The target was 3-oxoacyl-[acyl-carrier protein] reductase from Enterobacterales.

Target sequence: MVNLTTTASEKIALVTGGSRGIGREIVLSLARDGVGYIGIHCGKNQEAARHVVTELRALNVEADIFTADFGNNAEQAALGLWEAFYNRLKDKGYNDVDILINCAGIAPSTSLIETTLNDYQAVMSVNVEAPFFLLKAAAPHINTGGRVINVSTVLTRVSDPQRAIYAASKGAINALTLSLAT

Starting minibinder: SIEELLKELISKAIKIILDSPEFEDEDGDIEKIKFPGFKIEIEEEDGEVTVRVYIKNKGERYISLSS

All structures and binding outcomes here were predicted by computer, not measured.

## Step 1

The binder received alanine in place of Ile14 and phenylalanine in place of Glu41. Helical Ile14 had rested on target Ile26, Ser29 and Leu30, while Glu41, on the first strand, had touched target Thr153 and formed a salt bridge with Arg157. Owing to these changes, the predicted complex weakened. The variant could not be placed reliably. Lost hydrophobic bulk, the lost charge pair or both may have been responsible.

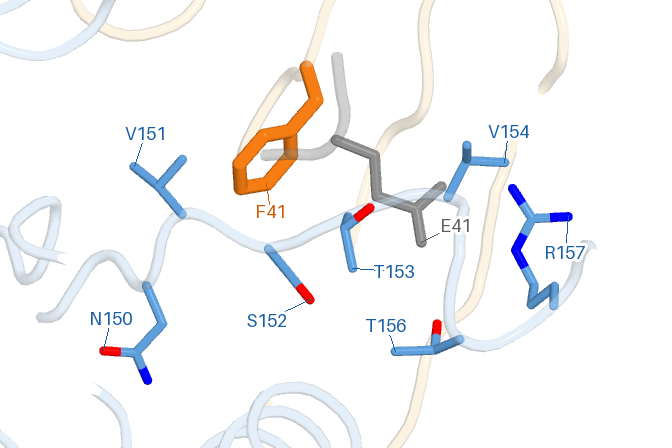
Phenylalanine in place of Glu41, overlaid on the earlier pose near target Thr153 and Arg157, with the old side chain gray, the new one orange and target residues blue. The close-ups each come from a single predicted structure, whose polar contacts are dashed; the discussion ignores those that don't recur across predictions.

## Step 2

Methionine went in place of Glu41 and phenylalanine in place of Tyr54, whose side chain had reached from the second strand to hydrogen-bond with target Arg157. The variant seemed, in the model, to bind less strongly than the starting design. Its position was again uncertain. Removing both polar partners of the arginine was a plausible cause.

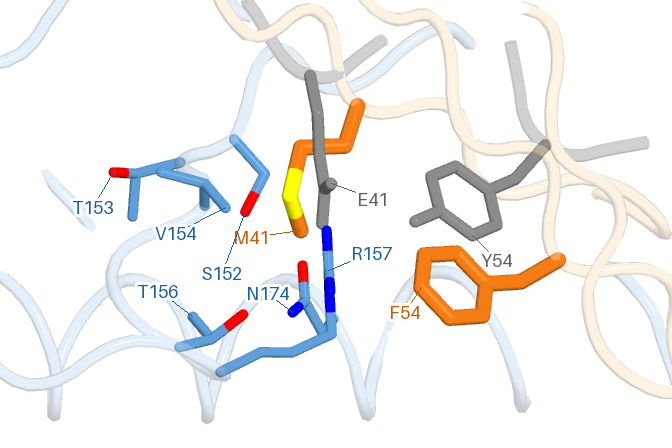
Methionine in place of Glu41 and phenylalanine in place of Tyr54, overlaid on the earlier pose near target Thr153 and Arg157.

## Step 3

The changes were tryptophan in place of Gly37 and histidine in place of Tyr54, the partner of target Arg157. Gly37, on the first strand, had only grazed target Val148, Thr177, Leu180 and Ala181. The pair was expected to improve binding, and both were kept. Trp37 lay against those residues and target Leu135, probably covering a hydrophobic patch that glycine had left open. His54 made no lasting contact, suggesting that the tyrosine's hydrogen bond was dispensable and that losing Glu41 had mattered more in step 2.

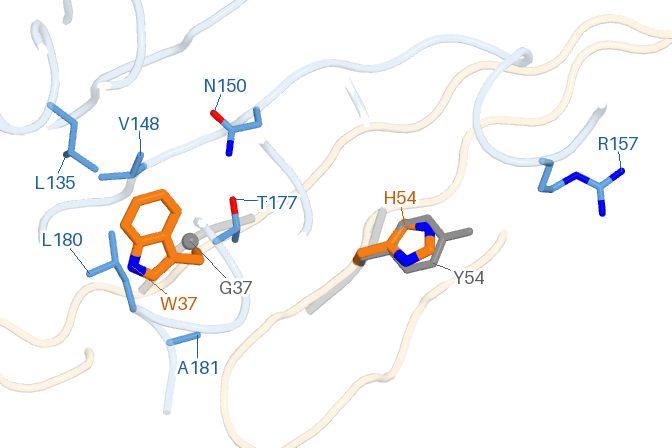
Tryptophan in place of Gly37 and histidine in place of Tyr54, with target Leu135, Val148, Arg157 and Leu180.

## Step 4

Next came tyrosine in place of Lys34 and isoleucine in place of Phe35. Lys34, in a loop, had brushed target Thr182, and Phe35, on the first strand, had contacted target Ile142 and Val148. Against the target, this variant was predicted to perform worse than the best design so far. Tyr34 found no stable partner. Ile35 retained the hydrophobic contacts and reached target Ala139, which binder Ile33 released. These shifts did not clearly explain the decline.

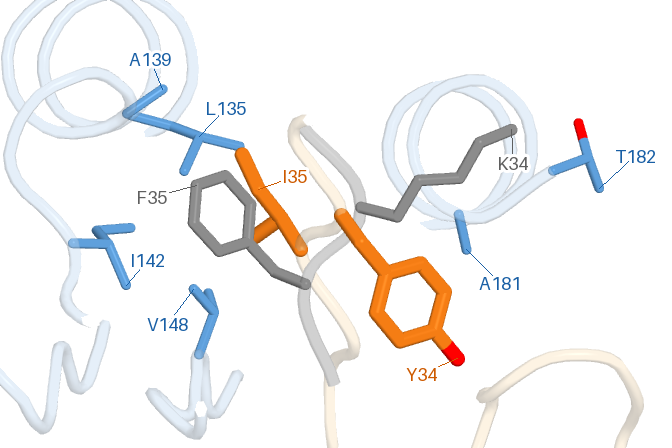
Tyrosine in place of Lys34 and isoleucine in place of Phe35, near target Ala139, Ile142 and Val148.

## Step 5

This variant had serine in place of Leu5, a helix residue with no regular target contact, and phenylalanine in place of Pro36, whose backbone had hydrogen-bonded to target Val148. With these changes the modelled complex strengthened, and both were carried forward. Ser5 stayed clear of the target. Phe36 kept the Val148 bond, added a backbone bond to target Gly146 and leaned on Gly145, to which binder Lys34 now bonded too. Proline has no backbone NH, so replacing it probably let the strand pairing extend.

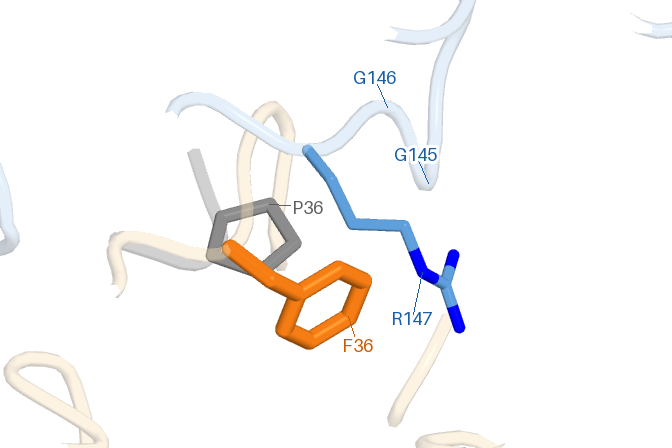
Phenylalanine in place of Pro36, beside target Gly145, Gly146 and Arg147.

## Step 6

Glutamate was put in place of Leu6, which had skimmed target Ile22 from the helix, and tyrosine in place of Trp37, which had covered the patch around target Leu135 and Leu180. The predictions suggested weaker binding than for the best design so far. Glu6 held no contact, and Tyr37 merely grazed target Thr177. The smaller, more polar ring probably covered the patch poorly, though Glu6 may have contributed.

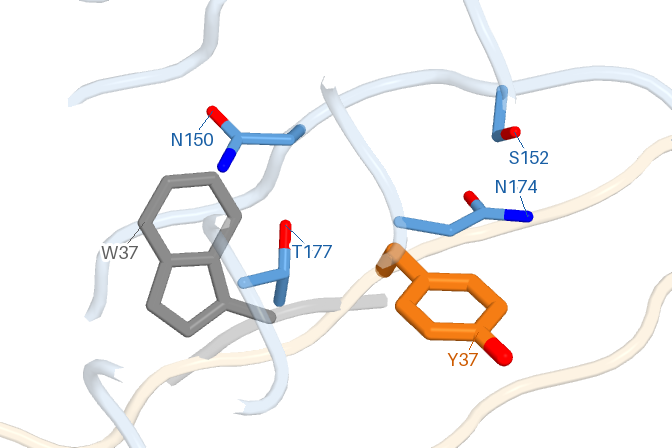
Tyrosine in place of Trp37, with the earlier binder overlaid on the new pose near target Asn174 and Thr177.

## Step 7

Two loop positions took histidine in place of Glu31 and lysine in place of Asn57. Glu31 had lacked a consistent partner, and Asn57 had lightly touched target Ala181. The changes were expected to weaken binding. Neither new residue engaged the target, while binder Ile42 lost its backbone bond to target Ser152 and its contact with Thr153. The contacts offered no clear cause.

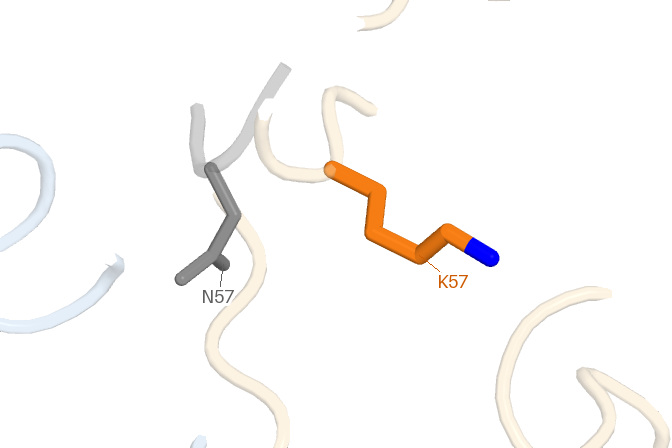
Lysine in place of Asn57, with the earlier binder overlaid on the new pose and no target residue close enough to draw.

## Step 8

The binder took aspartate in place of Ser11 and, again, isoleucine in place of Phe35. Ser11, on the helix, had brushed target Ser29 and Asp33, and Phe35 had rested on target Ile142 and Val148. The variant was computed to perform better than the best design so far, and both changes stayed. Asp11 hydrogen-bonded to target Ser29 and formed a salt bridge with Arg32. Ile35 preserved its predecessor's contacts, and binder Leu18, Ile33 and Lys34 gained backbone bonds to target Arg147, Gly145 and Gly146, respectively. Either the charge pair or the closer backbone fit might have helped.

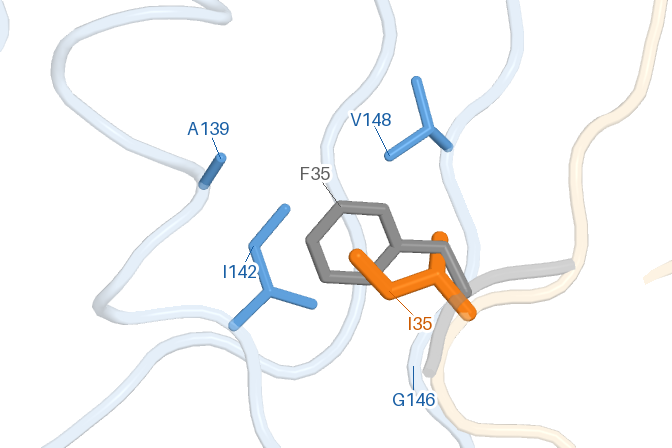
Isoleucine in place of Phe35, beside target Ile142 and Val148.

## Step 9

Valine went in place of Ile10, which had pressed on the target helix at Ile22, Glu25 and Ile26, and leucine in place of Ile33, whose loop backbone had bonded to target Gly145. Owing to this pair, the predicted complex weakened. The shorter Val10 no longer reached target Ile22, and Leu33 lost the backbone bond, only skimming target Thr144. Both losses could have loosened the fit.

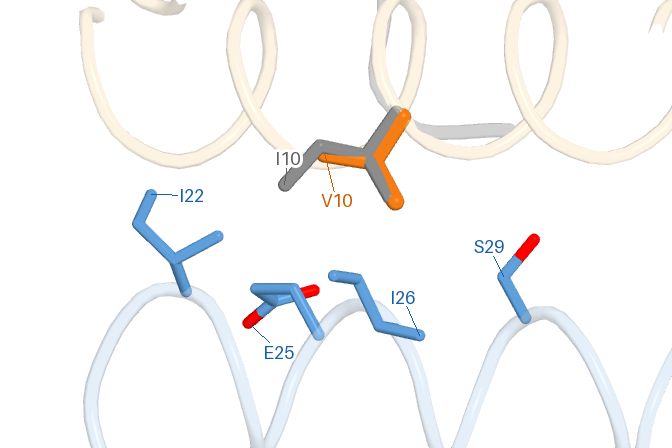
Valine in place of Ile10, facing target Ile22, Glu25 and Ile26.

## Step 10

The changes were alanine in place of Ser20, a loop residue hydrogen-bonded to target Arg147, and tryptophan in place of Phe36, which had lain on target Gly145 and Arg147. In the model, the variant seemed to bind about as strongly as the best design so far, and it was set aside. Ala20 lost the hydrogen bond. Trp36 reproduced the packing and the backbone bonds to target Gly146 and Val148, so the larger ring apparently added little.

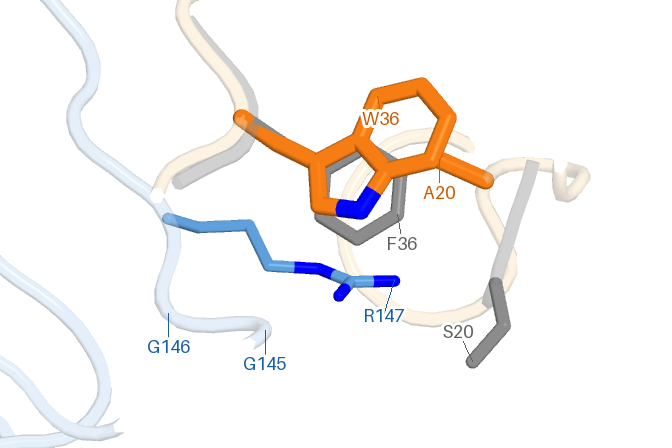
Alanine in place of Ser20 and tryptophan in place of Phe36, near target Gly145, Gly146 and Arg147.

## Step 11

Glutamate was tried in place of Asp19, whose helix backbone had bonded to target Arg147, with asparagine in place of Lys56, which had touched target Thr177 from a loop. These changes were expected to leave binding as it was, and neither was kept. Glu19 only brushed the arginine, while Asn56 contacted target Thr177 and Leu178. The small losses and gains may have cancelled.

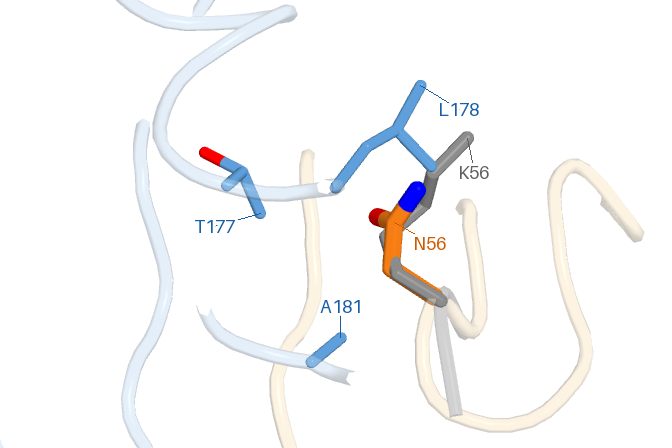
Asparagine in place of Lys56, near target Thr177, Leu178 and Ala181.

## Step 12

The loops received proline in place of Lys34, whose backbone had bonded to target Gly145 and Gly146, and leucine in place of Lys56, the neighbour of target Thr177. Against the target, the variant was predicted to outperform the best design so far, and both changes were adopted. Pro34 kept only the Gly145 bond, and Leu56 still touched Thr177, so the contacts did not explain the gain. Proline may have stiffened the loop, or leucine may have suited the nonpolar surroundings better.

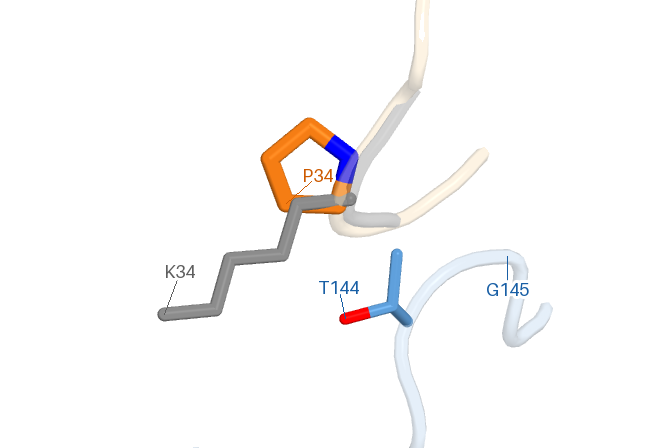
Proline in place of Lys34, beside target Thr144 and Gly145.

## Step 13

This variant carried glutamate in place of Ile16, a helix residue without a lasting contact, and alanine in place of Ser20, the partner of target Arg147. With these changes the modelled complex held as before, and they were dropped. Glu16 did not engage the target, and Ala20 again gave up the hydrogen bond, which therefore appeared to matter little.

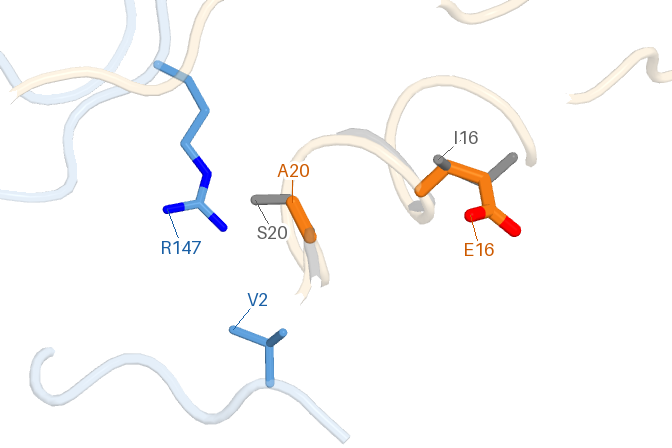
Glutamate in place of Ile16 and alanine in place of Ser20, with target Val2 and Arg147.

## Step 14

Aspartate went in place of the binder's Glu22, in a loop, and threonine in place of Ser64, on the third strand. Neither original had kept hold of the target. Predicted binding seemed about as strong as for the best design so far, which was retained. The new residues also stayed off the interface, probably why such conservative changes had little effect.

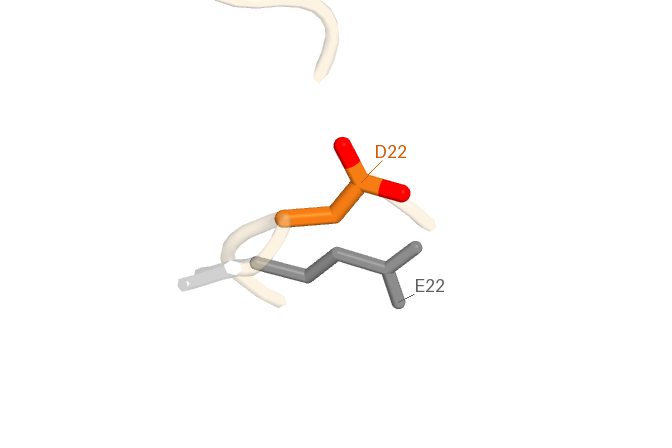
Aspartate in place of Glu22, with no target residue close enough to draw.

## Step 15

The binder took serine in place of Asp11, the partner of target Ser29 and Arg32, and lysine in place of Glu45, a first-strand residue with no regular contact. The pair was expected to leave binding unchanged and was not adopted. Ser11 only grazed Ser29, and Lys45 found no partner. Unless Lys45 compensated, the salt bridge was not essential, which cast doubt on its part in step 8.

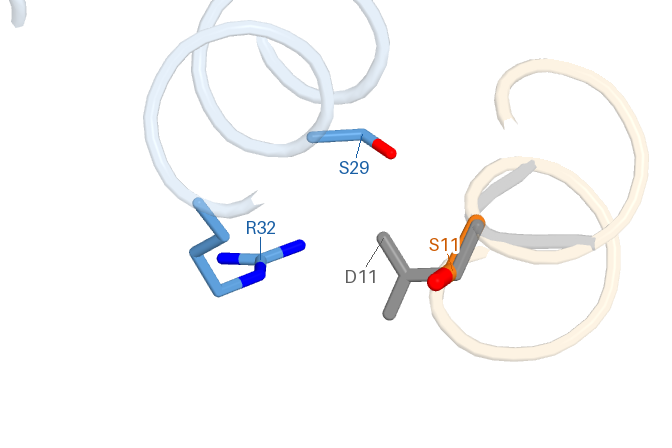
Serine in place of Asp11, near target Ser29 and Arg32.

## The resulting design

The best design was that of step 12. It had a confidently modelled interface and was predicted to bind far better than the start, differing from it by Ser5, Asp11, Pro34, Ile35, Phe36, Trp37, His54 and Leu56.

Final sequence: SIEESLKELIDKAIKIILDSPEFEDEDGDIEKIPIFWFKIEIEEEDGEVTVRVHILNKGERYISLSS

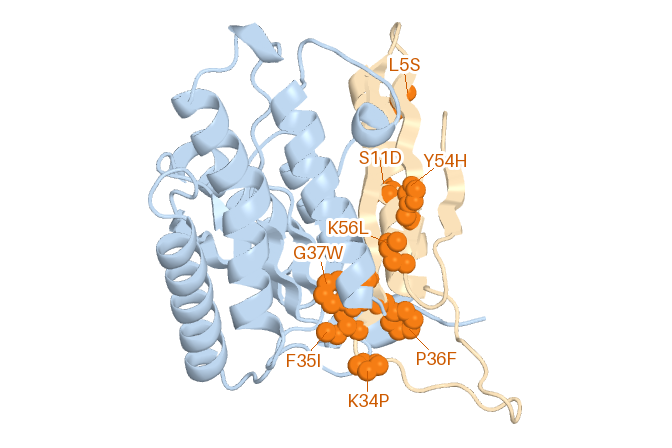
The whole final complex, with the target pale blue, the binder pale orange and side chains that differ from the start as orange spheres.

The predictions favored a binder strand paired along the target's edge from Gly146 to Ser152, through the backbones of binder Phe36, Phe38 and Ile40. They favored an aromatic residue over proline at binder position 36, tryptophan at 37 over the patch around target Leu135 and Leu180, and glutamate at 41 facing target Arg157. The binder helix supplied hydrophobic side chains: Ile10 and Ile14 against the target helix around Ile26 and Leu30, and Ile17 and Leu18 against target Ile149 and Ile99.

Binder Pro34, Ile35 and Leu56 belonged to the preferred combination, while the polar bonds of Asp11, Ser20 and Tyr54 appeared optional. Because every change came paired, these assignments remained inferences. The predictions argued against shrinking binder Ile10, Ile14 or Trp37, putting a nonpolar residue at 41, or disturbing the backbone bond of Ile33.